# Designing a minibinder against bacterial ribosomal protein uS17

The site on uS17, a protein of the bacterial small ribosomal subunit, poses a problem of mixed chemistry. Its strands and loops set nonpolar side chains among lysines, arginines and threonines, so a binder has to cover greasy surface without stranding the polar groups beside it.

Target sequence: MERNSRKVIIGNVVSNKMDKTIVVEVATFVSHPLYKKQMKKTTKFKAHDENNECLIGDRVKIMETRPLSREKRWRLVEILERVK

Starting design, a helical minibinder of 93 residues: DSELEDERDLGLFDRLLDLTVRAEEEGRFADAQAYANLLAEMFAKYMDNERVFDEMLRRLKAKYESAEITSAYLSLVIEIAEEIREEARRRRQ

Backbone model:
């Protein structure tokens, strides 16, 4: 059952310019123990925001869904923290 | 020497995996980063002990695949662990 295998991603909204569509950025930082420098990995995801409720900077939870378009395969589940 | 230390550290590693995922899932990214840093340090600690290193890497990948979230922090720790493994192999040449 593919419904039980749907994945969730946590990230920050970086764009809400398109109707019912947000871009969520996942940026992570880990210190490399050998080279003693901070490693960063950033990935962006397009997600559906039916009610246009997200603001840029919001921390959100998005869930994998059936493709709504070629690039939009995620939907907003929850706003975890509002931008300050 | 210390098969007992190895087993204790593997238990700690498992707990850090859980803590990292839980913190990330809850949006506590500063905590998740701190836990991920500790995971990465453990790979460096076992850089020259392939048995423990490979077991840690196997557990990390298994947690990444089984977790309800797609963990960005575990993904980055995997990349770092692979780099450490390649560096260890290079140093043995």
């Amino acid at each position: 059952m593919e419904r039980n295998s749907r994945k969730v991603i946590i990230g920050n909204v970086v764009s809400n310019k398109m109707d019912k569509t947000i871009v969520v950025e996942v940026a992570t930082f880990v210190s490399h123990p050998l080279y003693k420098k901070q490693m960063k990995k950033t990935t962006k995801f397009k997600a559906h925001d039916e009610n246009n409720e997200c603001l840029i900077g919001d921390r959100v939870k998005i869930m994998e869904t059936r493709p709504l378009s070629r690039e939009k395969r995620w939907r907003l589940v929850e706003i975890l923290e509002r931008v300050k | 020497d210390s098969e007992l230390e190895d087993e204790r550290d593997l238990g700690l590693f498992d707990r850090l995996l859980d803590l990292t995922v839980r913190a990330e899932e809850e949006g506590r990214f500063a905590d998740a980063q701190a836990y991920a840093n500790l995971l990465a340090e453990m790979f460096a600690k076992y850089m020259d002990n392939e048995r423990v290193f490979d077991e840690m890497l196997r557990r990390l990948k298994a947690k990444y695949e089984s977790a309800e979230i797609t963990s960005a922090y575990l993904s980055l720790v995997i990349e770092i662990a692979e780099e450490i493994r390649e560096e260890a192999r290079r140093r043995r040449q």

All structures and outcomes here are computed rather than measured, with shifts in affinity inferred from how a predictive model rates each mutant's interface. Each mutant is made from and compared with the baseline, the best design so far.

## 1. F29→V and E83→M

In the starting design, binder F29 rests against target I10 and R59, and binder E83, on helix 4, hydrogen-bonds to target H32. Predicted affinity increases, and both changes enter the baseline.

V29 has no steady partner, while M83 lies against target H32 and M39 and binder A36 gains target V30. The added nonpolar contact may help, but so may removing the phenylalanine.

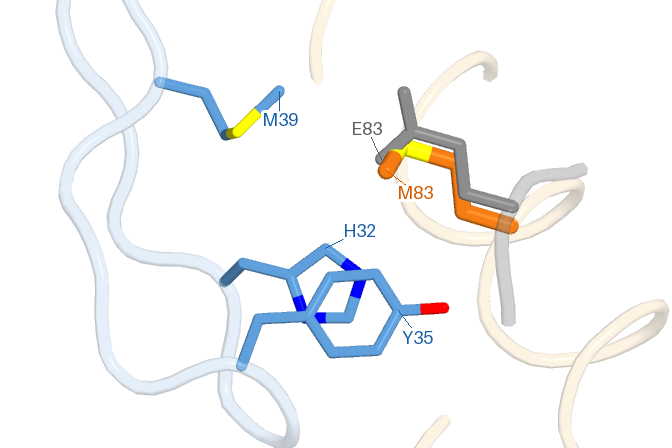
E83→M, with the old side chain in gray, the new one in orange, and target H32, Y35 and M39 in blue. These views use one predicted model apiece and draw its polar contacts as dashes; a bond that most other predictions lack is treated as absent in the text.

## 2. T70→W and A72→L

Binder T70, in the loop before helix 4, pairs its backbone with that of target V8, and binder A72 touches target T28. The changes decrease predicted affinity and are dropped.

W70 keeps the pairing and adds target I9, F45 and W74, while L72 meets target V26 and T28. Binder E79 stops packing against target K41. The larger side chains may fit awkwardly despite reaching more surface.

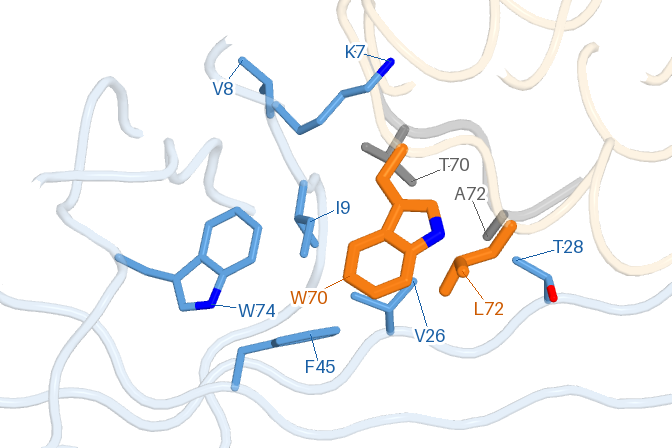
T70→W and A72→L among target V8, I9, V26, T28, F45 and W74.

## 3. A36→I and E79→W

Binder A36, on helix 2, touches target V30, and binder E79 forms a salt bridge with target K41. Predicted affinity decreases sharply, so the baseline stays.

The binder can no longer be placed reliably. Losing the charge pair and crowding position 36 are both plausible causes.

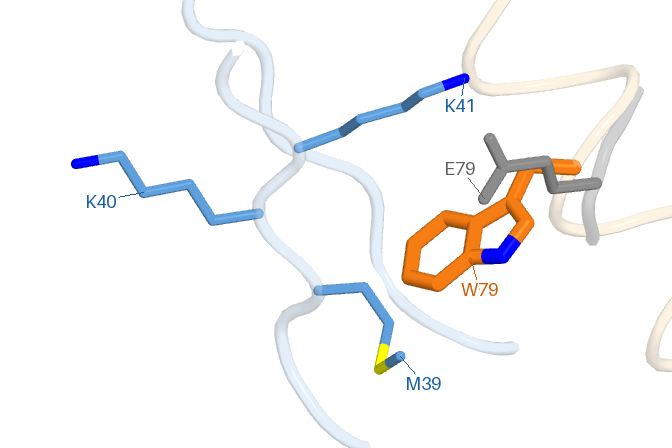
E79→W beside target M39, K40 and K41.

## 4. E65→R and Y73→N

The backbone of binder E65, on helix 3, hydrogen-bonds to target K7, and binder Y73 leans on target T28. This mutant increases predicted affinity and becomes the baseline.

R65 keeps the backbone bond, while N73 both touches target T28 and hydrogen-bonds to it. Binder T70 gains a bond to the target V8 backbone. A small amide plausibly suits threonine's hydroxyl, though the changes are not separated here.

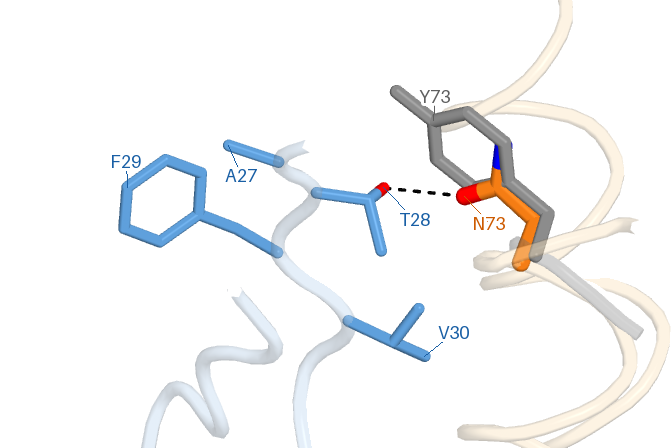
Y73→N near target A27, T28, F29 and V30.

## 5. E25→V and A67→Y

Binder E25, on helix 1, only grazes target I10 and R59, and the backbone of binder A67 bonds to target K7. A large decrease in predicted affinity follows, and neither change is kept.

Both positions retain their contacts, but hydrogen bonds from binder Y64 to target K7 and from binder T70 to target V8 disappear, suggesting a disturbed loop.

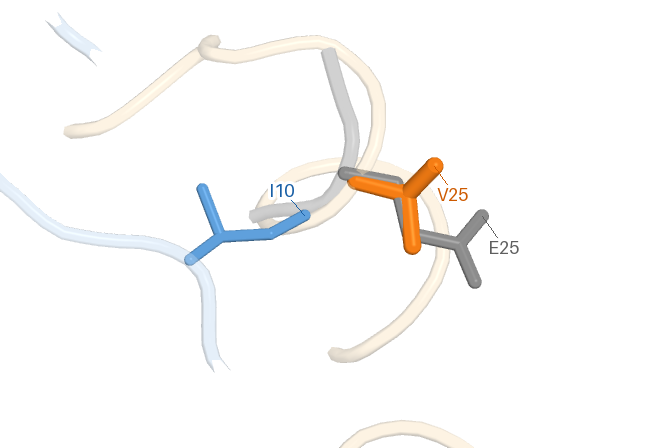
E25→V near target I10.

## 6. Y64→M and L76→G

Binder Y64 bonds through its backbone to target K7, while binder L76, on helix 4, nestles among target T28, F29, V30, M39 and K41. Predicted affinity decreases steeply, and the mutant is set aside.

M64 keeps its bond, but G76 merely brushes target K41. Glycine probably leaves a hollow in the interface and may also loosen the helix.

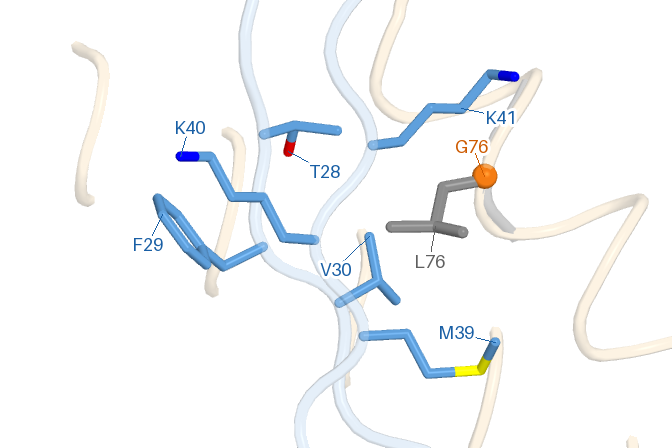
L76→G facing target T28, F29, V30, M39 and K41.

## 7. T70→M and A72→I

Binder T70 bonds to the target V8 backbone and touches target I9, and binder A72 sits on target T28. With both replaced, predicted affinity increases, giving a new baseline.

M70 retains the backbone pairing and covers target I9, F45 and W74, while I72 spans target V26, A27, T28 and K41. Flexible methionine and branched isoleucine may fit these surfaces better than the tryptophan and leucine of mutant 2.

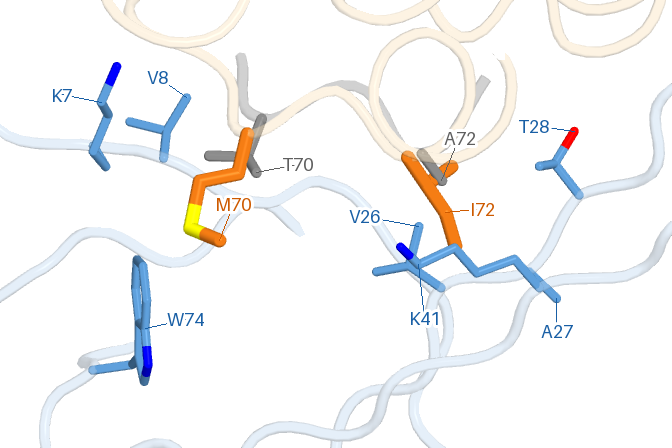
T70→M and A72→I with target V8, V26, A27, T28, K41 and W74.

## 8. E68→Y and I69→R

In the binder's loop, E68 pairs backbones with target V8, and I69 lies on target V8 and I10. Predicted affinity decreases, and the baseline holds.

Neither new residue finds a steady partner. The binder shifts, losing backbone bonds to target K7 and V8, and binder E25 pairs with target V8 instead. Arginine's charge is probably ill suited to the nonpolar patch that isoleucine covers.

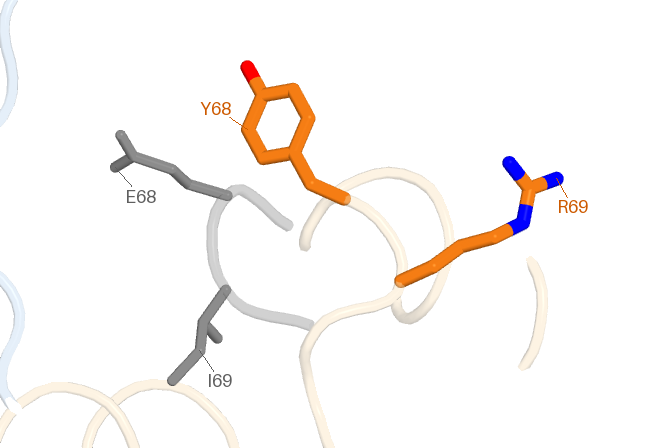
E68→Y and I69→R, with the old binder overlaid on the new pose and no target residue near enough to draw.

## 9. A40→V and I84→V

Binder A40 touches target P33 from helix 2, and binder I84 touches target P33 and L34 from helix 4. Predicted affinity is essentially unchanged, and the mutant is not adopted.

V40 adds target V30, and V84 keeps the isoleucine's partners. Modest aliphatic swaps seem tolerable around this target loop.

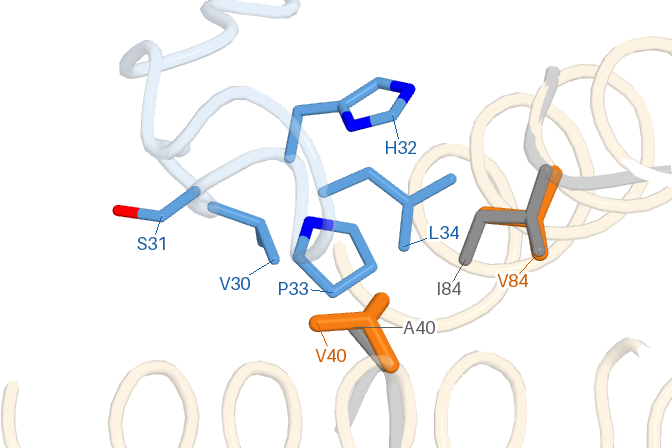
A40→V and I84→V around target V30, H32, P33 and L34.

## 10. M70→L and I84→W

Binder M70 covers target I9, F45 and W74, while binder I84 meets target P33 and L34. The pair greatly decreases predicted affinity and is discarded.

L70 loses target W74. W84 hydrogen-bonds to target H32 but gives up target L34, and binder I80, M83 and E87 all lose packing. The bulky ring likely displaces its neighbours, though leucine may share the blame.

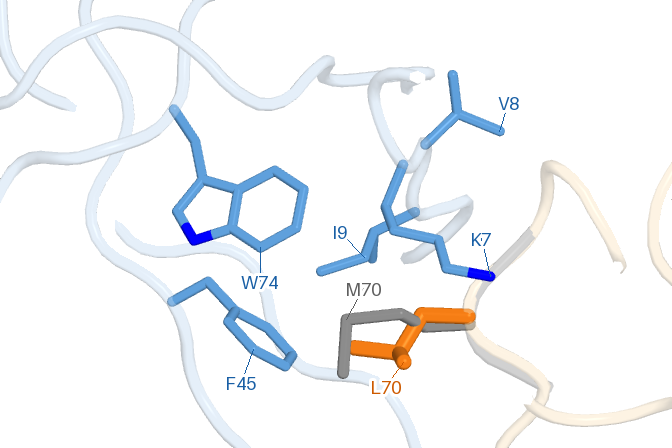
M70→L beside target V8, I9, F45 and W74.

## 11. M70→I and M83→E

Binder M70 lies on target I9, F45 and W74, and binder M83 on target H32 and M39. Predicted affinity holds about level, so both methionines stay.

I70 keeps the backbone pairing and touches target K7, I9 and W74, while E83 regains its bond to target H32. Unless the changes offset each other, methionine is essential at neither position.

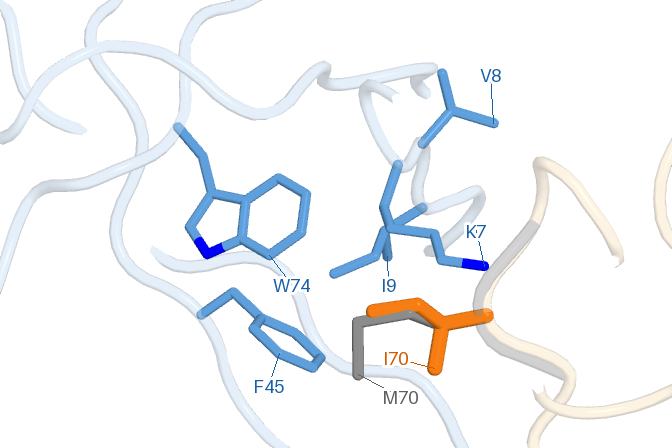
M70→I among target K7, V8, I9, F45 and W74.

## 12. R65→E and R90→M

Binder R65 bonds through its backbone to target K7, and binder R90 skims target Y35. There is no appreciable shift in predicted affinity, and the baseline remains.

E65 makes the same bond, and M90 has no lasting contact. A backbone interaction can plausibly ignore a charge reversal, which points to Y73→N as the likelier contributor in mutant 4.

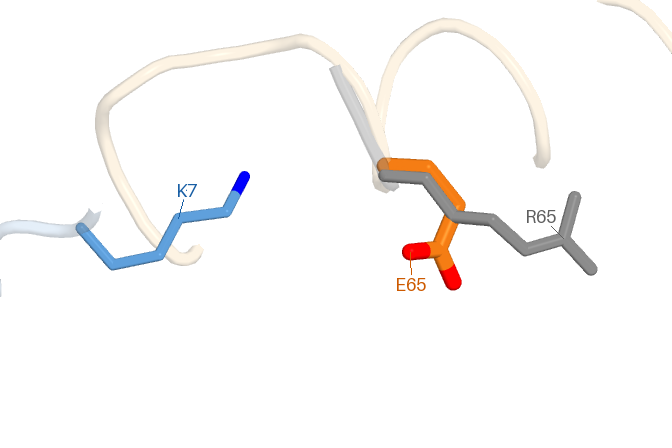
R65→E next to target K7.

## 13. S75→N and I80→K

On helix 4, binder S75 hydrogen-bonds to target K41, and binder I80 fits against target V30, H32 and M39. Predicted affinity decreases markedly, and both changes are dropped.

No dependable arrangement of the complex emerges. Burying lysine's charge on a largely nonpolar patch is a likely cause, although an effect of N75 cannot be excluded.

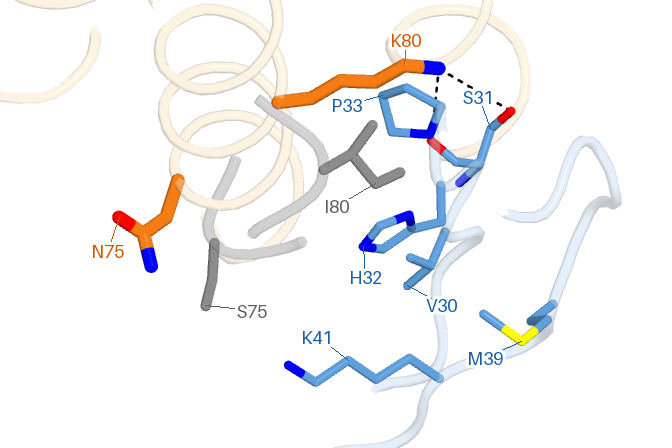
S75→N and I80→K with target V30, H32, M39 and K41.

## 14. E25→L and E87→I

Binder E25 hardly reaches target I10, while binder E87 touches target L34 and hydrogen-bonds to target Y35. Predicted affinity stays about the same, and neither change carries forward.

L25 remains peripheral, and I87 lies against target L34 and Y35. Nonpolar contact may compensate for the lost hydrogen bond.

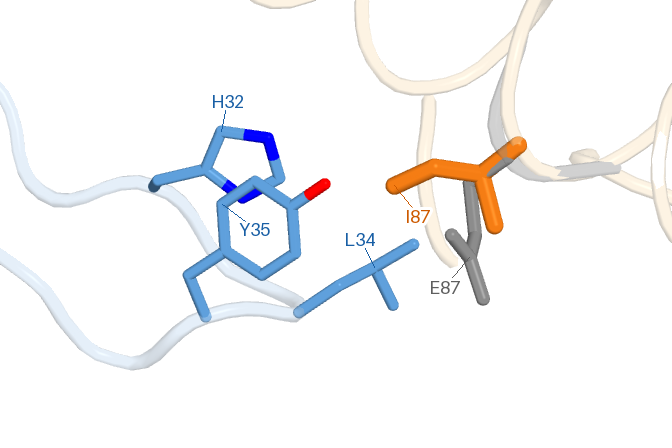
E87→I near target H32, L34 and Y35.

## 15. L76→F and R91→Y

Binder L76 contacts target T28, F29, V30, M39 and K41, whereas binder R91 just grazes target L34. The mutant leaves predicted affinity roughly where it is and is not kept.

F76 covers much the same patch, trading target F29 for K40, and Y91 makes no steady contact. Position 76 apparently accepts either large hydrophobic side chain.

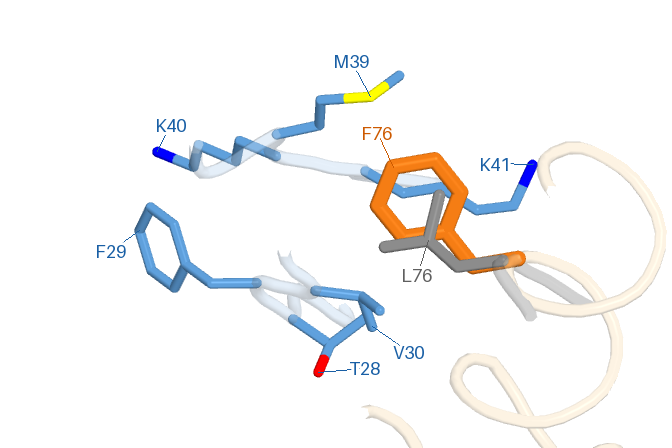
L76→F against target T28, F29, V30, M39, K40 and K41.

## 16. A36→G and M83→L

Binder A36 now only brushes target V30, and binder M83 rests on target H32 and M39. Predicted affinity scarcely moves, so the baseline stands.

G36 stays marginal and L83 makes only glancing contact, while binder V77 picks up target V30. Close packing at position 83 again appears dispensable.

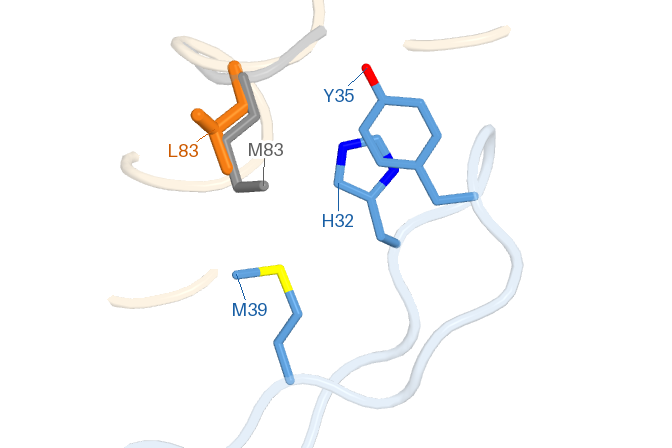
M83→L beside target H32, Y35 and M39.

## 17. N73→K and I84→Y

Binder N73 hydrogen-bonds to target T28, and binder I84 sits on target P33 and L34. The result is a large decrease in predicted affinity, and the changes are discarded.

K73 still bonds to target T28. Y84 leaves target P33 and bonds to target H32 and the L34 backbone. As in mutant 10, an aromatic ring may be too bulky here, though the added charge could also matter.

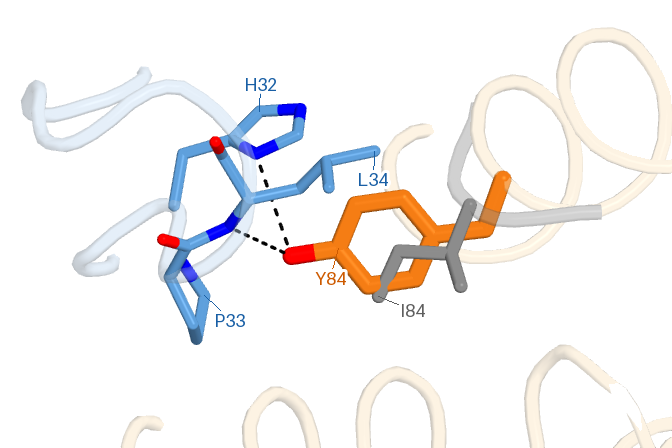
I84→Y with target H32, P33 and L34.

## 18. E41→H and E68→Y

Binder E41 lies at the fringe of target P33 and K36, and binder E68 pairs backbones with target V8. Predicted affinity is little changed, and the baseline is retained.

H41 stays peripheral, and Y68 preserves both pairing and packing with target V8. Since tyrosine is tolerated here, I69→R is the likelier cause of the decrease in mutant 8.

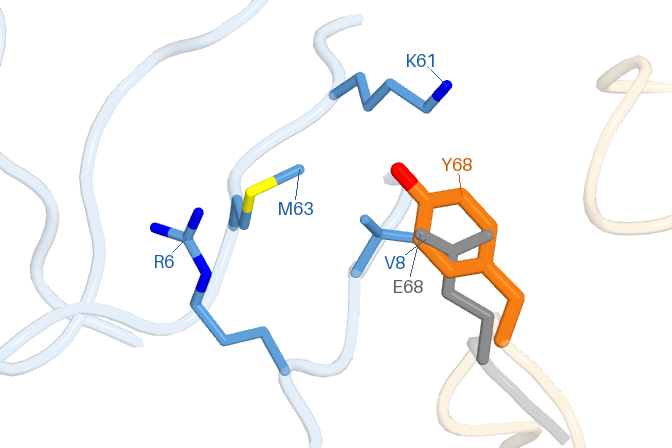
E68→Y near target R6, V8, K61 and M63.

## 19. A40→W and I84→Q

Binder A40 and I84 both touch target P33, and the isoleucine also meets target L34. Predicted affinity decreases, so neither change is adopted.

W40 spreads over target V30 through P33 and M39, but Q84 has no stable contact. Binder M47 loses target L34, and binder M70 loses target W74. The new surface seemingly fails to repay the lost nonpolar packing.

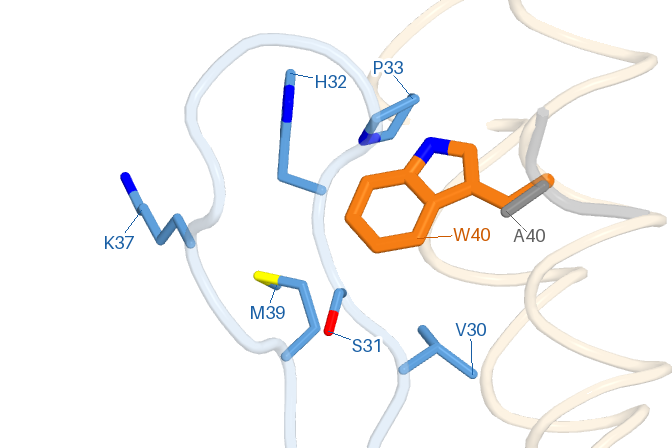
A40→W over target V30, S31, H32, P33 and M39.

## The resulting design

The best design is mutant 7, which carries F29→V, E65→R, T70→M, A72→I, Y73→N and E83→M. Its predicted affinity is far above that of the start, and its interface is modelled with confidence.

Final sequence: DSELEDERDLGLFDRLLDLTVRAEEEGRVADAQAYANLLAEMFAKYMDNERVFDEMLRRLKAKYRSAEIMSINLSLVIEIAEMIREEARRRRQ

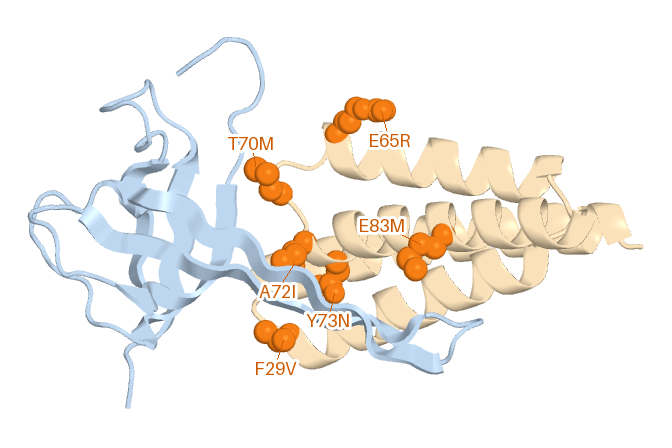
The whole final complex, with the target pale blue, the binder pale orange, and side chains that differ from the start as orange spheres.

## What this target wants from a binder

The predictions favor a binder loop that pairs with the target's backbone, followed by a helix with a well-fitted nonpolar face. Because the changes come in pairs, preferences at single positions are inferences.

In the loop, the backbones of binder positions 68 and 70 hold target V8. The favored side chains are a nonpolar one at 69, against target V8 and I10, and methionine or isoleucine at 70, toward target I9 and W74.

Along helix 4, the predictions favor isoleucine at 72 and asparagine at 73 around target T28, leucine or phenylalanine at 76 and isoleucine at 80 over target V30 and M39, and isoleucine or valine at 84 against target P33 and L34. Binder S75 and E79 supply polar partners for target K41. Binder positions 65, 68, 83 and 87 tolerate quite different side chains.

The predictions argue against positive charge at binder positions 69 and 80, glycine at 76, aromatic or polar residues at 84, and changes that disturb the loop's hydrogen bonds or remove the salt bridge to target K41. Bulk that adds contacts while dislodging its neighbours is likewise disfavored.